# A nanobody meets an acidic helix

An aspartate stands out on this target, its charge set right beside a leucine on a helix bordered by loops. The target is the Deinococcus nucleoid-associated protein GCM10008939_00290, and the binder is a nanobody. The structures here, and every verdict on whether binding rises, falls or holds, come from computation rather than measurement.

Target sequence: MDMKKLMKQMQQAQAAAGKIQDQLAAQTVEGSASGLVTVVMNGHGKLQSLSIKPEAIVEGDPESLEDLLMVALKDAENKADALQRQATQSLGLPGGMF

Starting nanobody: EVQLVESGGGLVQAGGSLGLSCSASGLDFSLYDMGWYRQAPGKQREFVARITKAGATSYADTVKGRFTISRDNAKNTVYLQMNSLKPEDTAVYYCSSFSARYGFYWGQGTLVTVSS

Predicted complex (target, then binder):
């Protein structure tokens, strides 16, 4: 077993993983609830912005808005997860590394 | 499985009225928010109206005062009454159902053509 070759491969994997982390932080995904609520997250699932159309706001029924928010947030989270999996698959890294 | 079937589309002159209906099956209708969306040729689908499971309504600004959404939970049916129709209301109209647990379901659409 060549210890120099193994250490070089580990250093290259660390550099590649760091580059992917930076790329995911710079990328965005958009989740939506029928266009009434829109959420933007980065590739790490960090919330960047939230937009609520006036038509999503119904007086006397806050549950309806809460439901739209939950759907849009989950949609964005799923897209961010997909982005992370795609990025780690390009390097052969396990999808759970982050 | 959820099925939404729209009906009532057709050709109508500007200034006229048309009533759409949407029958829902395969869901507990009273637990869903219901809505109408429309898509004109070459455009993206846009919101028209919605009625929540609590009976509260909201409308796109372009249809306020002309369109009325209602529901009949006993018949598993949502309605869209369209009055004072304009040529720009020409579109395929889609019924939607929504719940936070199950998300959105869509019908196949019904064509409304408003001639000038």
């Amino acid at each position: 077993m060549d210890m120099k070759k193994l250490m070089k491969q580990m250093q290259q994997a660390q550099a590649a993983a760091g580059k992917i982390q930076d790329q995911l932080a710079a990328q965005t995904v958009e989740g939506s609830a029928s266009g009434l609520v829109t959420v933007v997250m980065n590739g790490h699932g960090k919330l960047q912005s939230l937009s609520i159309k006036p038509e999503a706001i119904v007086e006397g029924d806050p549950e309806s808005l809460e439901d739209l928010l939950m759907v849009a947030l989950k949609d964005a989270e799923n897209k961010a997860d997909a982005l992370q999996r795609q990025a780690t698959q390009s390097l052969g890294l396990p999808g759970g590394m982050f | 499985e959820v099925q939404l079937v729209e009906s009532g589309g057709g050709l109508v002159q500007a200034g006229g009225s048309l009533g759409l209906s949407c029958s829902a099956s395969g869901l507990d209708f009273s637990l869903y928010d219901m809505g109408w969306y429309r898509q004109a040729p070459g455009k993206q689908r846009e919101f028209v109206a919605r009625i929540t499971k609590a009976g509260a309504t909201s409308y796109a600004d372009t249809v306020k005062g002309r369109f009325t959404i209602s529901r009949d939970n006993a018949k598993n049916t949502v309605y869209l009454q369209m009055n004072s129709l304009k040529p720009e209301d020409t579109a395929v109209y889609y019924c939607s159902s929504f719940s936070a647990r199950y998300g959105f379901y869509w019908g196949q659409g019904t064509l409304v053509t408003v001639s000038s």

Numbering runs sequentially along each chain, with no antibody scheme. That aspartate is the target's Asp67, which starts out in a salt bridge with the binder's Lys53. Each trial modifies the baseline, the best design so far, and is compared with it.

## The loops beside the helix

What does F104E do in CDR3? Predicted binding is stronger, and this becomes the baseline. Phenylalanine rests against the target's Ala33 and Ser34, whereas glutamate gives up Ala33 and hydrogen-bonds to Ser34. The binder's framework Tyr37 also gains a hydrogen bond to that serine's backbone. This small polar loop residue seems to prefer a carboxylate to a ring.

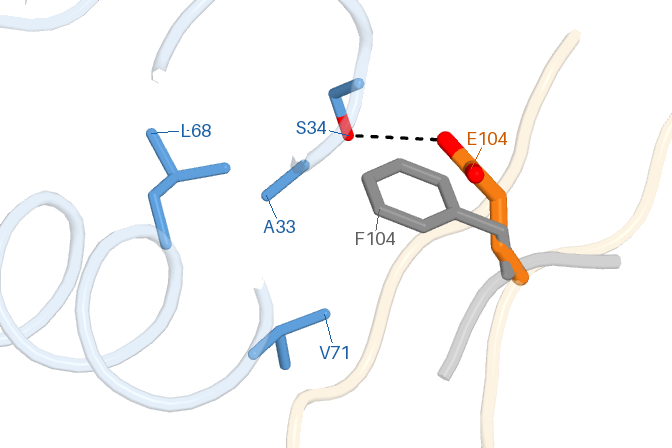
F104E near target Ala33 and Ser34, with the old side chain gray, the new one orange and the target's residues blue. Throughout, dashed lines are the polar contacts of just the one model drawn; the text follows the consensus of the predictions, so the two can differ.

How does A56N fare in CDR2? Predicted binding is about the same, so the baseline stays. Asparagine keeps alanine's contact with target Val58 and adds a hydrogen bond to target Asp61. An amide suits a carboxylate, but the bond may only repay the cost of displacing water.

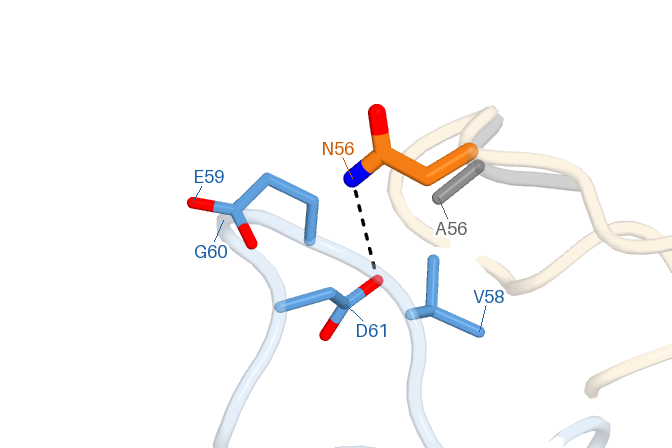
A56N beside target Val58 and Asp61.

And S58K, two residues along? It too is computed to be neutral and is set aside. Serine hydrogen-bonds to the backbone of target Glu55, while lysine lies along Glu55 and bonds to the target's Ile57 backbone. Nearby, binder Thr52 takes over the Val58 contact from binder Ala56, and binder Arg50 reaches target Leu68. It looks like an even trade.

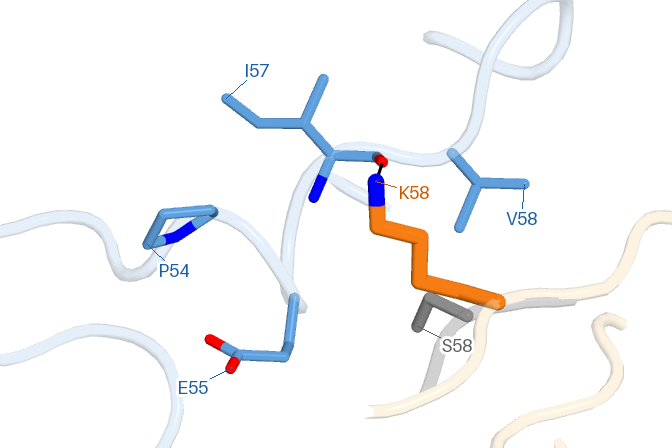
S58K with target Glu55, Ile57 and Val58.

## The helix face and its borders

What happens with F98Y in CDR3? It is predicted to impair binding severely and is dropped. Phenylalanine lies against the target's Asp67, Leu68 and Val71, but with tyrosine the complex cannot be modelled reliably. The added hydroxyl may find neither room nor a partner on this partly hydrophobic patch.

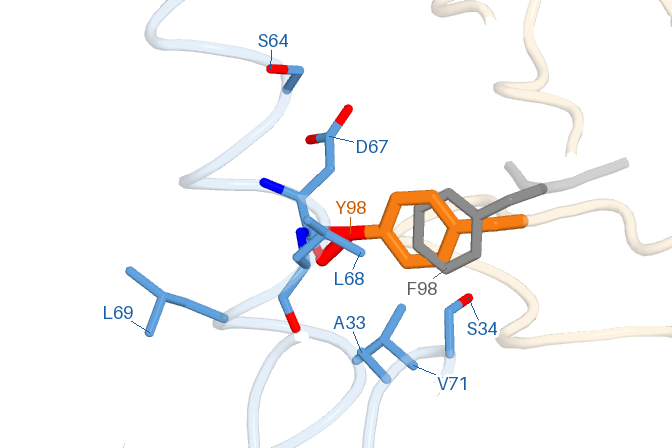
F98Y near target Asp67, Leu68 and Val71.

What about D33M/T52V/A100S, one replacement in each CDR? The set is computed to be highly unfavorable and is discarded. Met33 meets target Ser64 and Leu68, where aspartate only grazed Ser64, and Ser100 adds a hydrogen bond to target Asp67, which alanine simply touched. Binder Arg50 gains bonds to the target's Glu55 and Ala56 backbone. Val52, however, lacks threonine's hydroxyl and loses its bond to target Asp61. That loss may outweigh the gains, though the trial cannot separate the replacements.

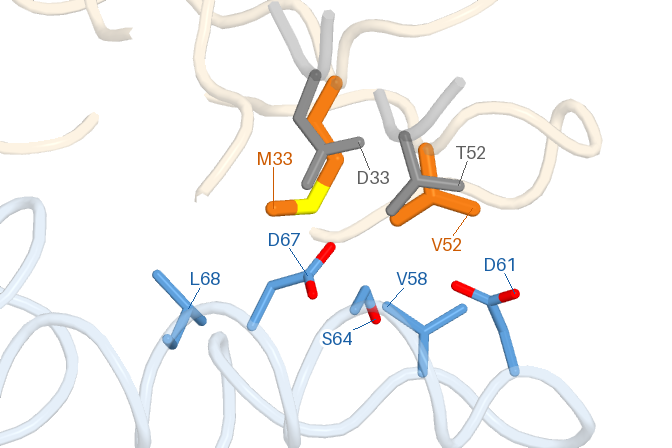
T52V and D33M with target Asp61, Ser64 and Leu68.

Does T57M matter in CDR2? Predicted binding hardly moves, and threonine stays. Both side chains merely brush target Val58, so the longer methionine probably has little to grip.

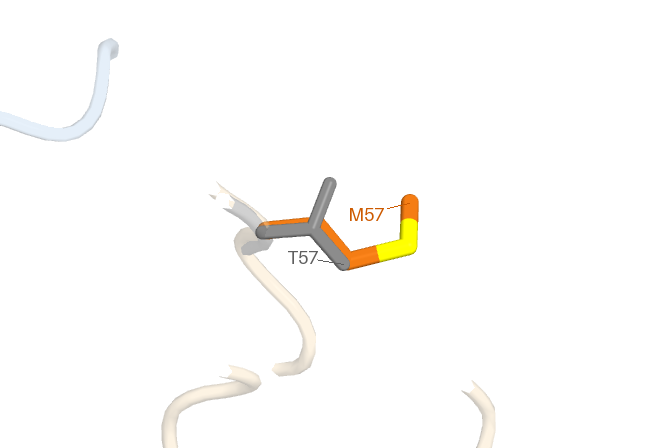
T57M, with no target residue close enough to be drawn.

How does E104Y compare in CDR3? It is inferior by the score, so glutamate remains. Tyrosine hydrogen-bonds to target Ser34, as glutamate does, and adds a bond to its backbone and contact with target Ala33. These contacts do not explain the decline, but both aromatic residues seen here trail glutamate.

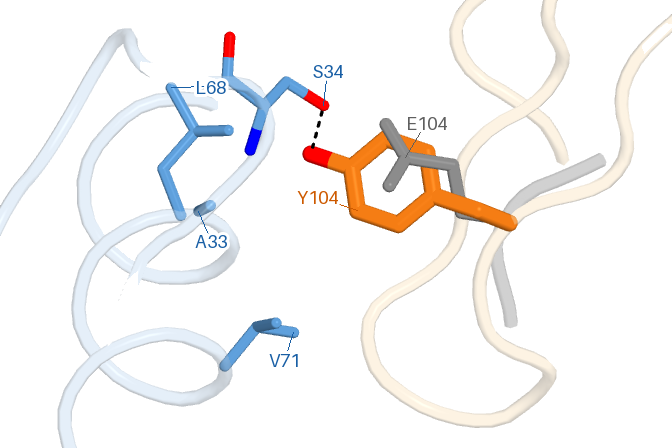
E104Y beside target Ala33 and Ser34.

## CDR2 and its neighbors

What follows from K53I/A54F/Y59F in CDR2? Predicted binding is far weaker, and the baseline is unchanged. No dependable structure emerges, leaving only the old contacts to go on. Ala54 and Tyr59 just skim target Asp61 and Glu55, respectively, while Lys53 holds the salt bridge to target Asp67. Isoleucine cannot pair with that charge, a plausible but unisolated cause.

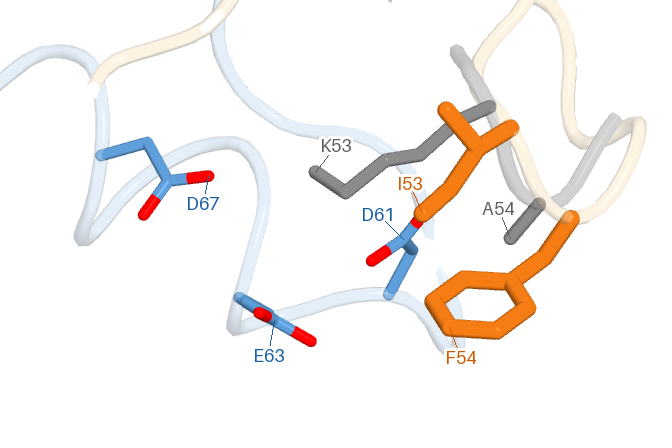
K53I and A54F near target Asp61, Glu63 and Asp67.

Does S58R shift the balance? The computed outcome is a tie, and serine stays. Arginine trades serine's bond to the target's Glu55 backbone for bonds to the backbone of Pro54 and Ile57, and lies along Glu55. Like lysine, it fits this loop without any evident gain.

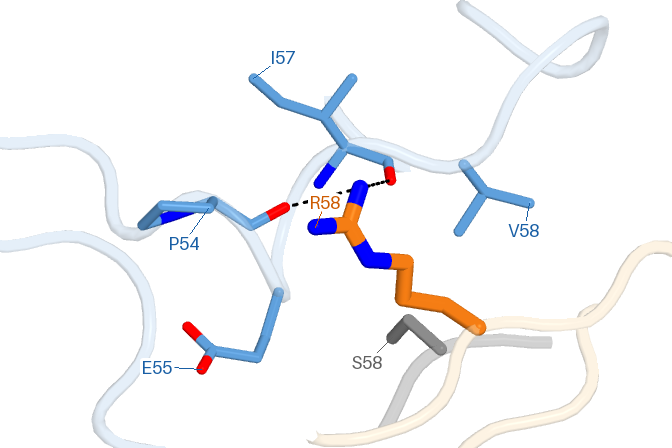
S58R with target Pro54, Glu55 and Ile57.

What comes of D33G/R50Q/E104N across the three CDRs? The trio is predicted to destabilize the complex greatly and is rejected. In the baseline, Asp33 grazes target Ser64, Arg50 leans on target Leu36, and Glu104 bonds to target Ser34. All three lose their charge and get shorter, but without a trustworthy model the blame cannot be assigned.

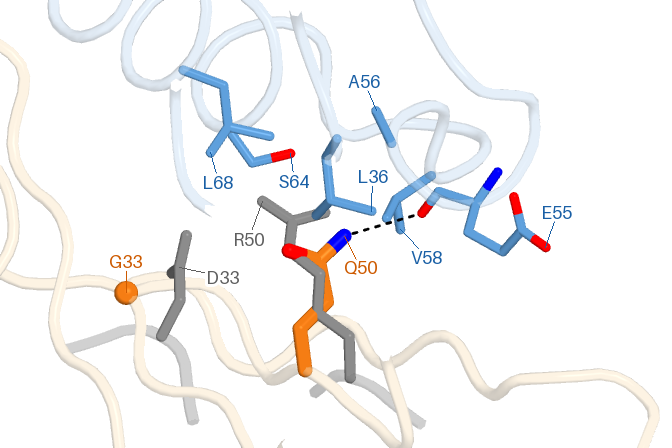
R50Q and D33G near target Leu36, Ser64 and Leu68.

How about R50Y/Y59L/A100P, in CDR2 and CDR3? Predicted binding is much weaker, so none is kept. No credible arrangement of the complex emerges. Tyr59 had little contact with target Glu55 to lose, but a rigid ring replaces the flexible Arg50 beside target Leu36, and proline could distort CDR3 where Ala100 meets target Asp67. Either might contribute.

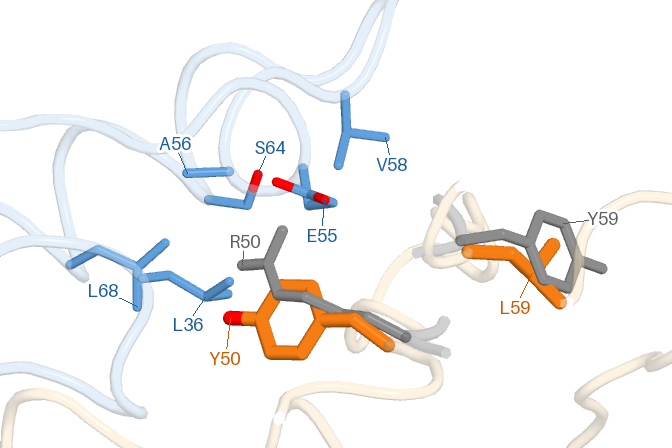
R50Y and Y59L near target Leu36 and Glu55.

## From the Asp61 loop along the helix

What does A56N/S58K/F98L do across CDR2 and CDR3? It is predicted to improve binding greatly and becomes the baseline. Asn56 trades alanine's Val58 contact for a hydrogen bond to target Asp61, and Lys58 moves the backbone bond from target Glu55 to Ile57. Leu98 touches target Asp67, Leu68 and Val71, just as phenylalanine did.

Elsewhere, binder Arg50 now bonds to the target's Ser64 backbone and meets Leu68, while binder Tyr37 switches from the backbone of target Ser34 to its side chain. The smaller leucine may let the surfaces settle together. Yet although A56N and S58K were each neutral alone, F98L has no trial of its own, so the gain belongs to the combination.

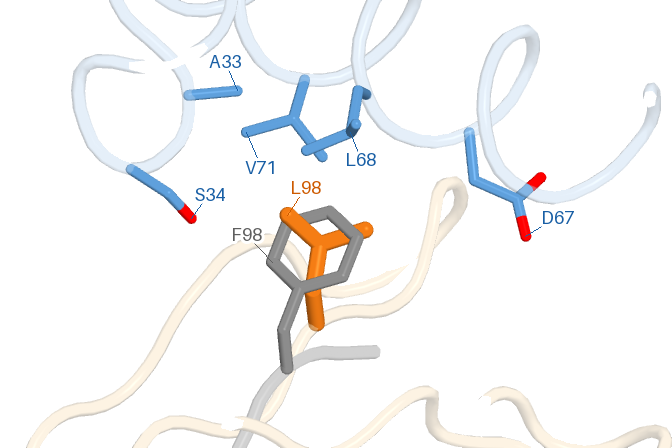
F98L with target Asp67, Leu68 and Val71.

What is the effect of N56L/T57S/S99K in the same loops? It is computed to be unfavorable and is not carried forward. Leu56 touches target Val58 but cannot make asparagine's bond to Asp61. Ser57, like threonine, only brushes Val58, and Lys99 adds a faint contact with target Glu63 to serine's faint one with Val71. Binder Arg50 also loses Ser64 and Leu68, so a looser hold on both loop and helix may be the cause.

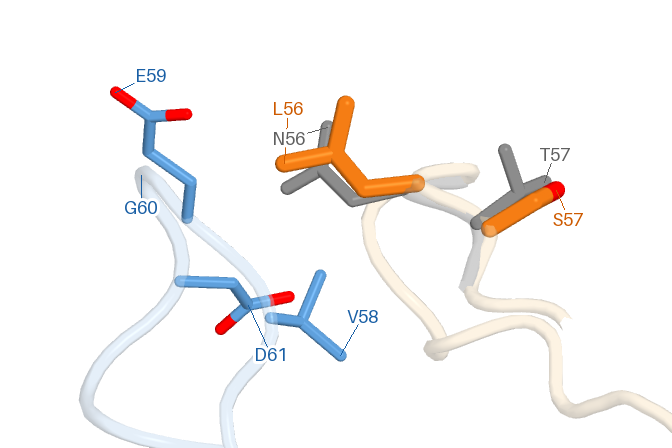
N56L and T57S near target Val58 and Asp61.

How does the complex respond to T52L/A54K/L98M? Predicted binding is weaker, and the baseline holds. Lys54 forms a salt bridge with target Glu63, where alanine only skimmed Asp61. But Leu52 loses threonine's bond to target Asp61, and Met98 keeps target Leu68 and Val71 while losing Asp67. The binder's Tyr37 bond to Ser34 and Arg50's helix contacts also vanish. The new bridge apparently cannot cover these losses.

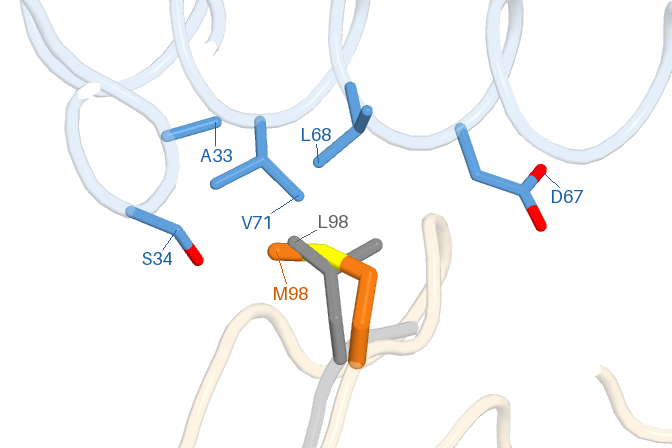
L98M with target Asp67, Leu68 and Val71.

What about A54G/R101K/Y102S, at the rim of CDR2 and CDR3? Predicted binding is essentially unchanged, so the baseline stays. Glycine drops alanine's slight contact with target Asp61, Lys101 grazes target Lys74 as arginine did, and neither residue at 102 has a lasting target contact. Little seems to be at stake here.

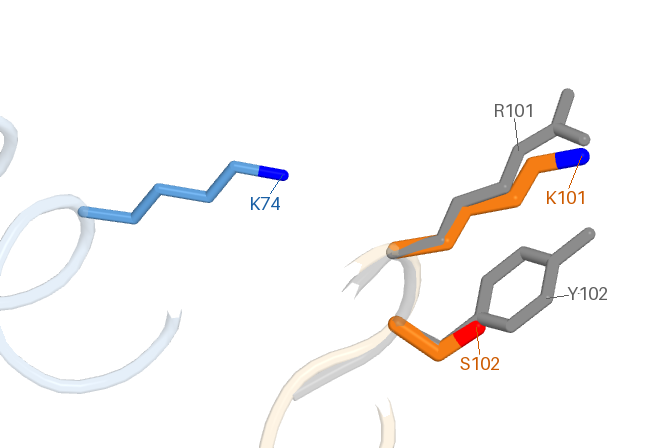
R101K and Y102S near target Lys74.

Where does R50Y/T52H/K58V lead in CDR2? It is far inferior by the score and is discarded. The complex cannot be placed with confidence. The replacements remove the side chains that hydrogen-bond to the target's Ser64 backbone (Arg50), Asp61 (Thr52) and Ile57 backbone (Lys58). Disrupting this network probably matters, though no single replacement can be blamed.

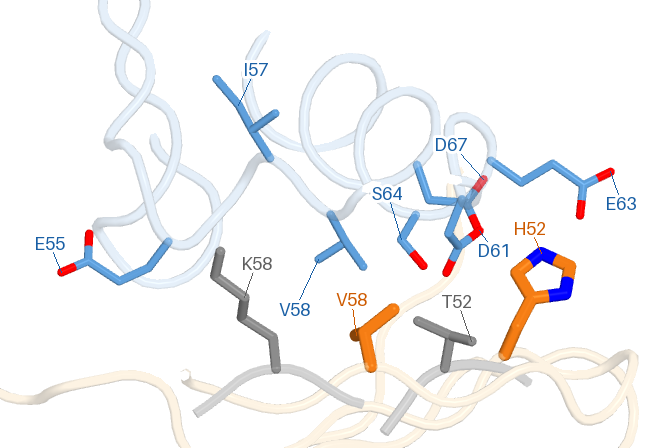
T52H and K58V near target Ile57, Asp61 and Ser64.

## What the target wants

The best design carries F104E/A56N/S58K/F98L. Its predicted binding is far stronger than the start's, and its interface is modelled with confidence.

Final sequence: EVQLVESGGGLVQAGGSLGLSCSASGLDFSLYDMGWYRQAPGKQREFVARITKAGNTKYADTVKGRFTISRDNAKNTVYLQMNSLKPEDTAVYYCSSLSARYGEYWGQGTLVTVSS

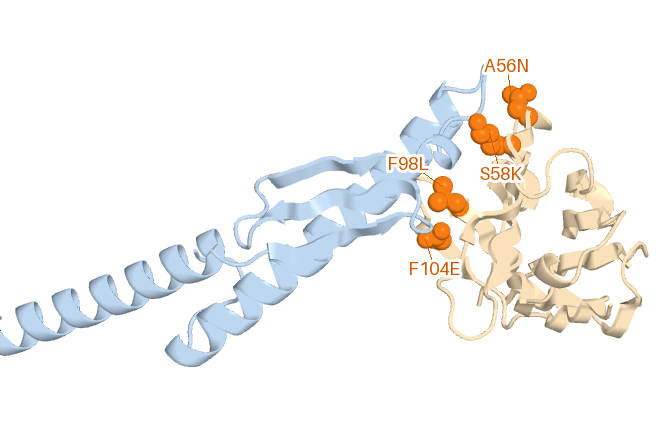
The whole final complex, with the target pale blue, the binder pale orange and the side chains that differ from the start as orange spheres.

The predictions favor a compact hydrophobic contact ringed by polar partners. Binder Leu98 covers target Leu68 and Val71, with small Ala100 against target Asp67 and Met70. The target's acidic residues take donors and positive charge: binder Lys53 bridges Glu63 and Asp67, while Thr52 and Asn56 bond to Asp61. The binder's long Arg50 and Lys58 reach the target backbone, although Asn56 and Lys58 show a benefit only together with Leu98. At target Ser34, the predictions favor binder Glu104, supported by framework Tyr37 and Trp106. Framework Phe47 covers target Leu36.

They argue against tyrosine at binder position 98 and aromatic rings at 104. Every trial that replaces Arg50, Thr52 or Lys53 also loses ground, though always with other replacements present. Binder positions 57, 101 and 102 appear tolerant of the changes tried, and extra contacts alone are no guarantee of stronger predicted binding.